# Side-chain changes in a minibinder against a bacterial hemoglobin-like protein

The target is a bacterial hemoglobin-like protein: MQTLYDQLGGEQKVRELADAFYDVMDTNERAKTIRALHPKNLDASREKFFMFLSGWLGGPPLYVNHFGHPRLRARHLPFPIGEKERDEWMLCMREAMNRVGLNDLVKAQLEGAFFRTADFMRNQG

The starting minibinder is: SEEEERRILRELYRRYPQLFDLYEDYLKPELTPEEPREVVREFARLIREGASLEDMFAFFERVKERLRRRAAQ

In silico complex, binder last:
Amino acid sequence: MQTLYDQLGGEQKVRELADAFYDVMDTNERAKTIRALHPKNLDASREKFFMFLSGWLGGPPLYVNHFGHPRLRARHLPFPIGEKERDEWMLCMREAMNRVGLNDLVKAQLEGAFFRTADFMRNQG
Amino acid sequence: SEEEERRILRELYRRYPQLFDLYEDYLKPELTPEEPREVVREFARLIREGASLEDMFAFFERVKERLRRRAAQ
Repeated sequence: MQTLYDQLGGEQKVRELADAFYDVMDTNERAKTIRALHPKNLDASREKFFMFLSGWLGGPPLYVNHFGHPRLRARHLPFPIGEKERDEWMLCMREAMNRVGLNDLVKAQLEGAFFRTADFMRNQG
Repeated sequence: SEEEERRILRELYRRYPQLFDLYEDYLKPELTPEEPREVVREFARLIREGASLEDMFAFFERVKERLRRRAAQ
């Protein structure tokens, strides 16, 4: 059975998705709340997110191999993550998926999984 | 046994890579020492029953809610 990583298009497409995600966050006024939670330079964020997505999609576990366990809970506890932040995150991801040209079936599967993951991380409300 | 629990977790993460961080980072640290055995047994049952990723998220949310209520006591 093909992983979502393979269905998406492997390393190159996952890298394109991670870059598009941060391109949207950096330029879309409707994502300014979560943008403010990130450093001015997004280069490290782009690379880390690419490595995270690789494993998350069922591809090579690049983040774990380079940095160890992601520690998602501990990394997010200092920041308010409510419905607004979740929705801004999803807005960036939806637009990124559109820009990289994912087919509709893959987009639908990813959107559901991304939303459930982002919603799970809420620590407000 | 610990060996059986590790085997079940490897299979869970192979089938549902999206759940690795949620269990390891969010749920497991808040469980009592005895609870992982129970939770992992439920993973094995859901895997055998052909649970969708959505079904697994629903189970994770129920565990998260149980932990939230316990912390509020």

All structures and binding outcomes here are computed predictions, not measurements.

## Q18F and D25A

With Q18F and D25A in place, the binder is predicted to underperform the parent, the best design so far. The binder's Gln18 and Asp25 hydrogen-bond to the target backbone at Trp56 and Arg71, respectively. Neither new side chain can do so, which may explain why the mutant has no reliable placement.

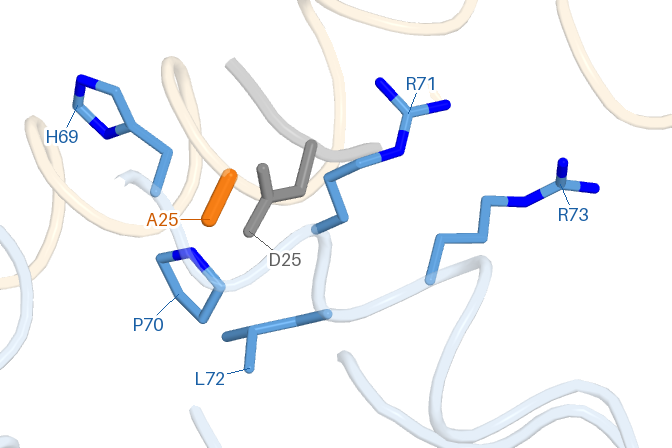
D25A near target Pro70, Arg71 and Arg73, with the old side chain gray, the new one orange and target residues blue. Only one of the repeated predictions is pictured each time, with dashes for its possible hydrogen bonds; a bond that most other predictions lack is treated as absent in the text.

## E30Q and F57I

Under E30Q and F57I, predicted binding is much worse, and the binding mode becomes uncertain. The binder's Glu30 has no steady partner, whereas its Phe57 lies against target Arg116. Losing an aromatic face beside a cation is the likelier cause, though the changes are not tested separately.

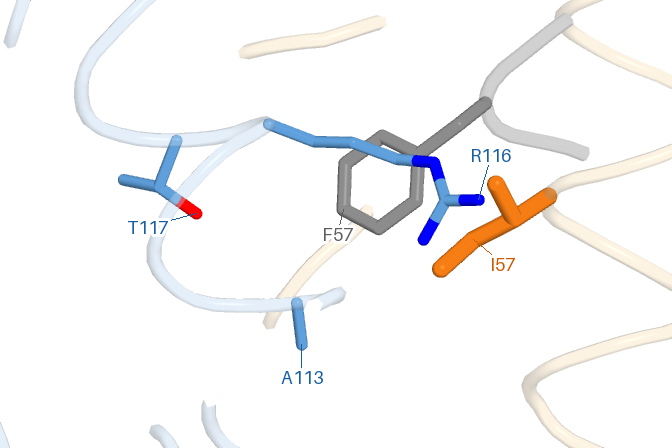
F57I beside target Ala113, Arg116 and Thr117.

## L27E and F57N

If given L27E and F57N, the binder is expected to bind far less well. Its Leu27 touches target Phe120, and its Phe57 covers target Arg116. Both greasy side chains turn polar, and no convincing complex emerges.

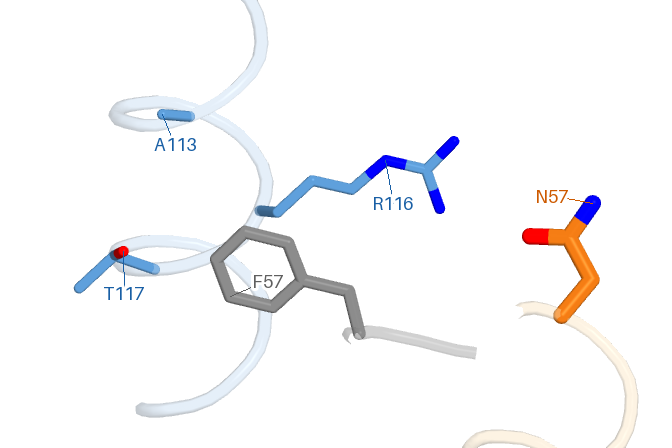
F57N, overlaid on the parent's pose, near target Arg116 and Thr117.

## E54D and F60M

E54D with F60M is a predicted gain for binding. The binder's Asp54 preserves the salt bridge to target Arg116. Its Phe60 only grazed target Phe120, but the flexible Met60 settles against that ring. Either change could be responsible, and both pass into the new parent.

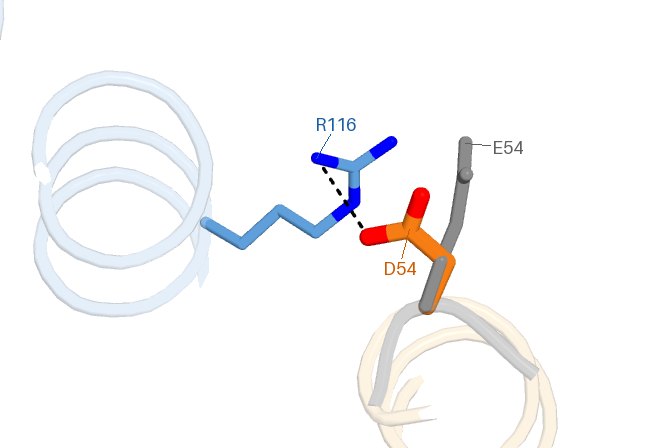
E54D beside target Arg116.

## R68F

With R68F in place, the binder is predicted to fall far short of the parent and has no dependable placement. Its Arg68 makes no steady contact with the target, so the contacts do not explain the loss.

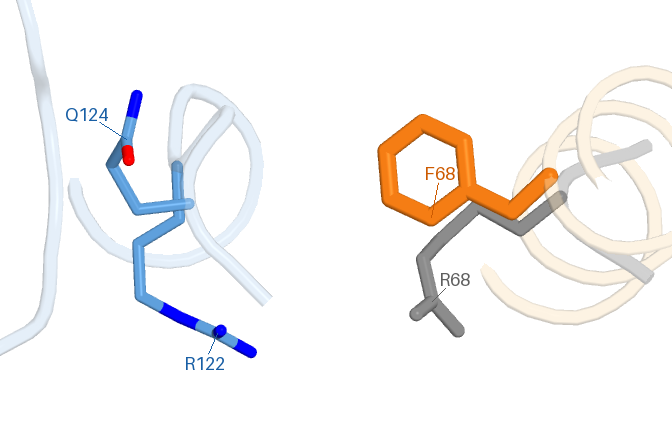
R68F near target Arg122 and Gln124.

## D54E and E61I

Under D54E and E61I, predicted binding is essentially unaffected. Binder position 54 again pairs with target Arg116, so either acid can form this bridge. The binder's Ile61 keeps the contact with target Phe120 and removes a negative charge near target Asp119, while its Asp25 gains contact with target Arg73. With no net benefit, the parent stays.

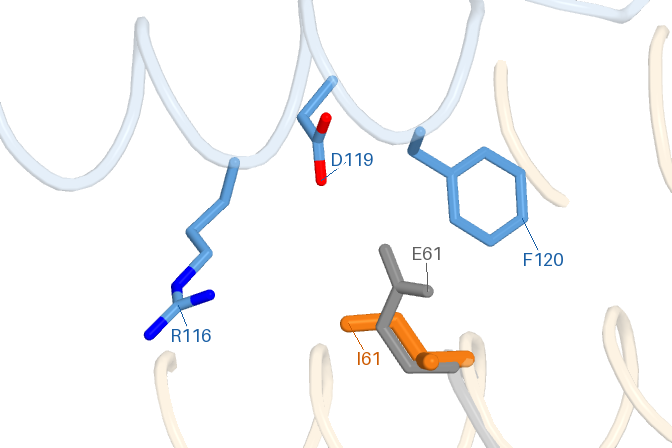
E61I among target Arg116, Asp119 and Phe120.

## F57W and K64D

If given F57W and K64D, the binder is predicted to bind much more weakly, and its position is unresolved. Its Lys64 lies along target Phe120 and hydrogen-bonds to the backbone there and at Arg122; a short acid offers neither that reach nor a donor. Tryptophan at binder position 57 may also be too bulky beside target Arg116.

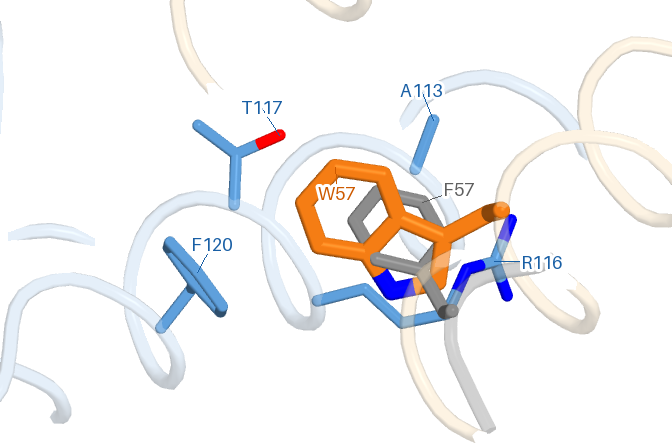
F57W near target Arg116, Thr117 and Phe120.

## M60V

M60V is a predicted gain for binding and is carried forward. Both binder side chains touch target Phe120, so no new contact accounts for the result. Since this change comes alone, the credit belongs to valine, whose compact shape may fit the ring more neatly.

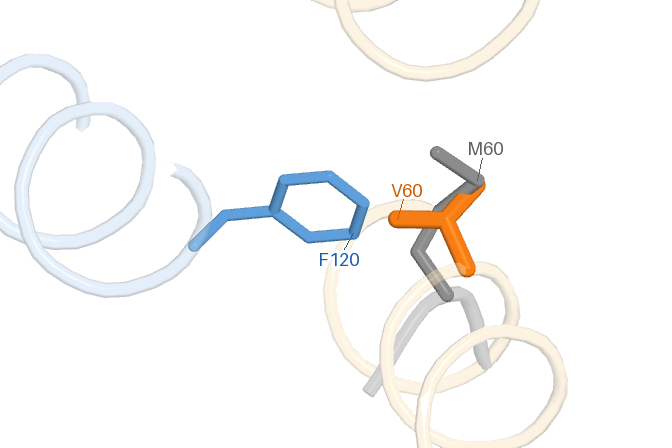
M60V beside target Phe120.

## D21I

With D21I in place, the binder is expected to underperform the parent. Its Asp21 touches target Phe52, and isoleucine adds target Trp56 and Leu72. Elsewhere, binder Tyr26 gains target Arg73, but binder Phe20 loses target Val64. The larger side chain may disturb its neighbors' fit, outweighing the added hydrophobic contact.

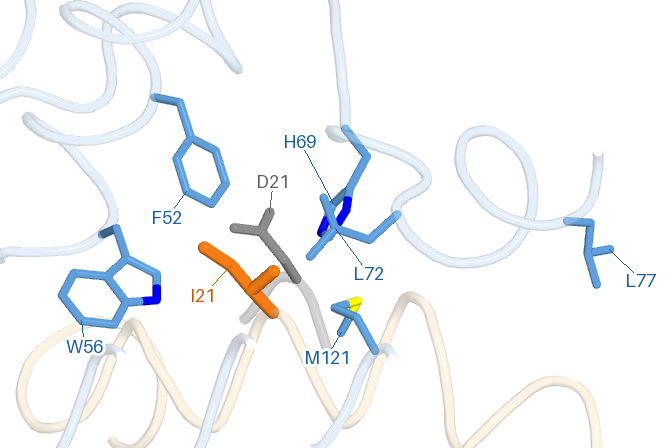
D21I near target Phe52, Trp56 and Leu72.

## L22R and Y26W

Under L22R and Y26W, predicted binding is far worse, with no well-defined complex. The binder's Leu22 and Tyr26 both meet target Phe120 and Met121, and Tyr26 also reaches target Leu77. This hydrophobic patch probably tolerates a charge, a larger ring, or their combination poorly.

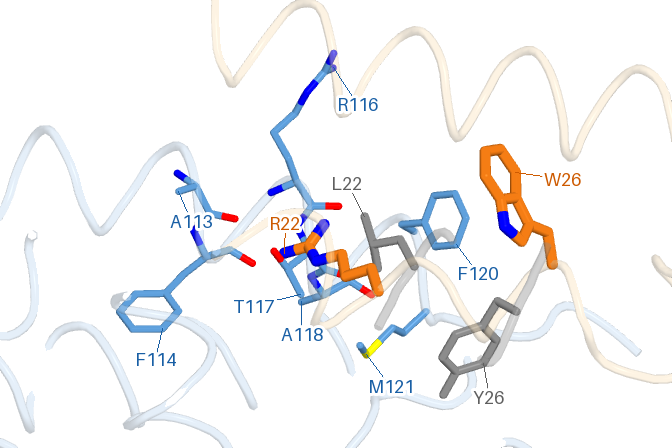
L22R and Y26W, overlaid on the parent's pose, near target Phe120 and Met121.

## F20R and A58D

If given F20R and A58D, the binder is predicted to bind better. Its Arg20 keeps the contact with target Val64 and extends to Pro61. Its Ala58 scarcely reached target Arg116, but Asp58 forms a salt bridge there. Binder Pro29 and Glu30 also engage target Arg71, through a backbone hydrogen bond and a salt bridge. The added charge pairing plausibly helps, though neither change is isolated. This mutant becomes the parent.

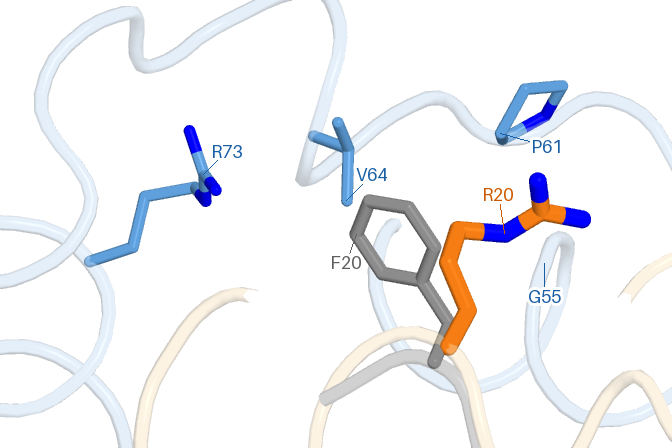
F20R near target Pro61, Val64 and Arg73.

## R20S and E61A

R20S with E61A is a large predicted loss for binding. The binder's Ser20 gives up target Pro61 and Val64 and only brushes His69. Its Ala61 still touches target Phe120 but forfeits the salt bridge that Glu61 now makes with target Arg116. The binder shifts: its Asp21 trades target Phe52 for Pro70 through Leu72, its Leu22 leaves target Met121, and its Asp25 loses a salt bridge to target Arg73. The long side chains may together hold the binder in register.

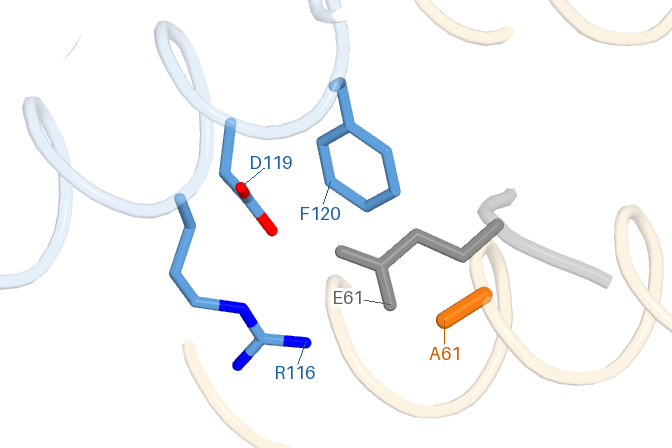
E61A among target Arg116, Asp119 and Phe120.

## P17Y and L22I

With P17Y and L22I in place, the binder is predicted to do far worse than the parent and cannot be placed reliably. Its Pro17 nestles against target Trp56 and Gly58, where tyrosine may lack room. Isoleucine at binder position 22 could also alter the fit to target Phe120 and Met121.

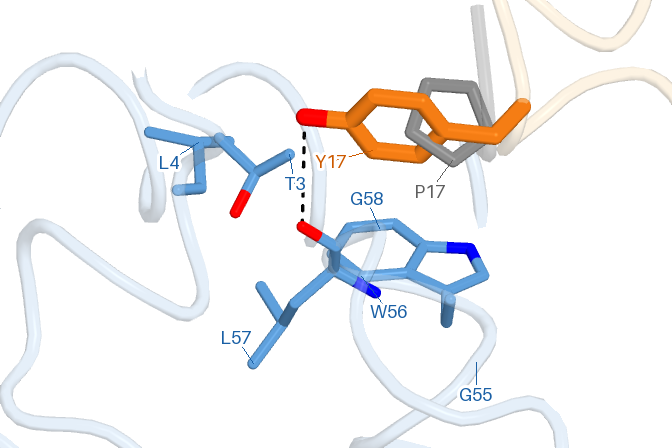
P17Y near target Trp56, Leu57 and Gly58.

## P17F

Under P17F, predicted binding is much worse, and the binding mode is again uncertain. An aromatic ring at binder position 17 is thus enough to do the damage. The surface at target Trp56 and Gly58 seems to suit proline's small size, or the backbone shape it imposes.

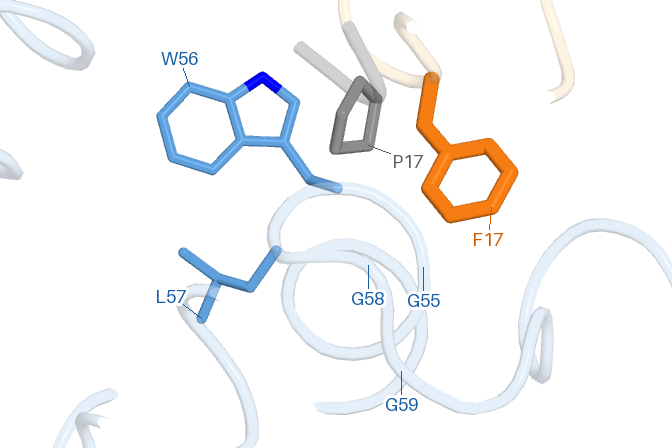
P17F near target Trp56 and Gly58.

## Q18I and F57M

If given Q18I and F57M, the binder is expected to bind far more weakly, with no clear placement. Its Ile18 cannot reproduce the hydrogen bond to the backbone of target Trp56, and its Met57 offers no ring to target Arg116. Either loss could be decisive.

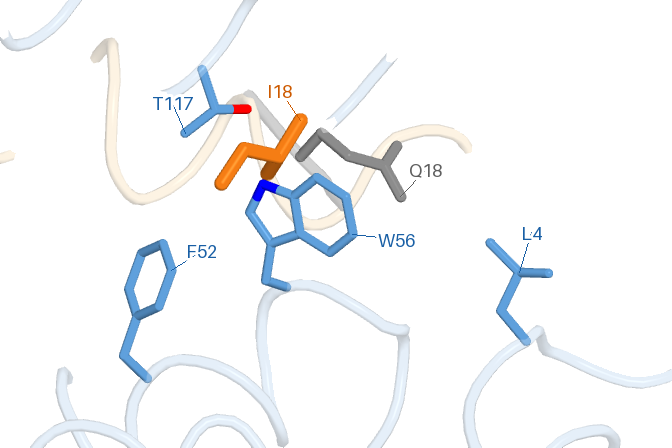
Q18I, overlaid on the parent's pose, near target Leu4, Phe52 and Trp56.

## E24K and Y26W

E24K with Y26W is a large predicted loss for binding. The binder's Glu24 only skims target Pro70 and Arg73, whereas Lys24 hydrogen-bonds to target His69. Its Trp26 keeps target Phe120 but exchanges Ala74 and Met121 for Arg73. Binder Arg20 and Asp21 also lose their hold on target Pro61, Val64 and Phe52, which the new bond apparently cannot offset.

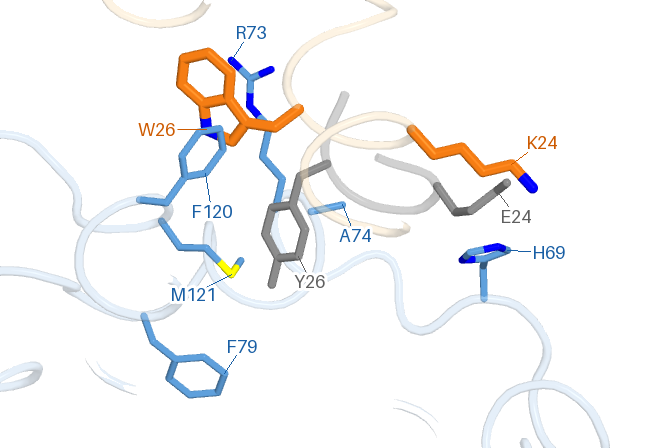
E24K and Y26W near target His69, Arg73, Phe120 and Met121.

## Q18F and D21F

With Q18F and D21F in place, the binder is predicted to lag far behind the parent. Its Phe18 touches target Leu4, Trp56 and Ala113 but lacks the backbone hydrogen bond. Its Phe21 reaches beyond target Phe52 to Tyr63, Leu77 and Met121. Although further contacts form nearby, binder Arg20 loses target Pro61 and Val64, and binder Pro29 loses its bond to target Arg71. As with D21I, extra hydrophobic bulk seems to compromise the surrounding fit.

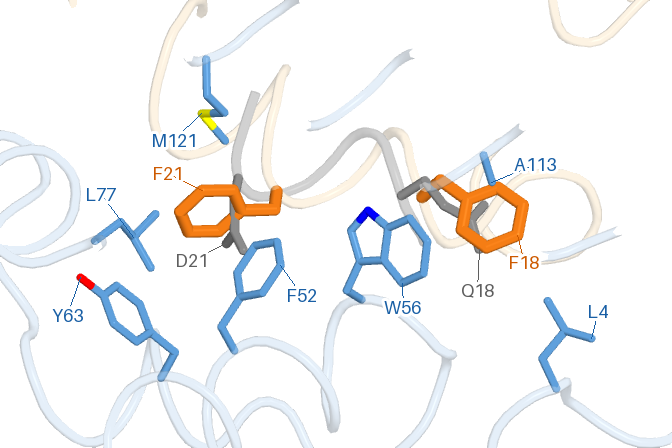
Q18F and D21F among target Phe52, Trp56, Tyr63 and Met121.

## What the target wants from a binder

The best design carries F20R, E54D, A58D and F60V, and is predicted to bind far better than the start, with a confidently modelled interface: SEEEERRILRELYRRYPQLRDLYEDYLKPELTPEEPREVVREFARLIREGASLDDMFDFVERVKERLRRRAAQ

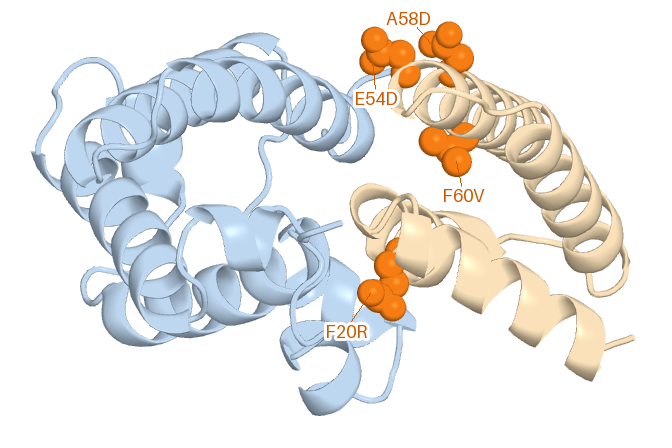
The final complex, with the target pale blue, the binder pale orange and side chains that differ from the start as orange spheres.

The predictions favor close hydrophobic contact around target Phe120 and Met121, supplied by binder Leu22, Tyr26, Leu27 and a compact Val60, with Lys64 bonding to the target backbone. At target Arg116 they favor the binder's Phe57 ring, surrounded by acids at 54, 58 and 61. Binder Asp25 and Glu30 add salt bridges to target Arg73 and Arg71.

At target Trp56, the preferred binder residues are a small Pro17 and a hydrogen-bonding Gln18, followed by a long Arg20 reaching target Pro61 and Val64 and a short Asp21 beside target Phe52.

The predictions argue against aromatic rings at binder positions 17 and 68, and against added hydrophobic bulk at 21. Every mutant that replaces Gln18, Leu22, Tyr26 or Phe57 also fares worse, though always alongside another change. Extra contacts are not favored when they come at the cost of those already holding the binder in place.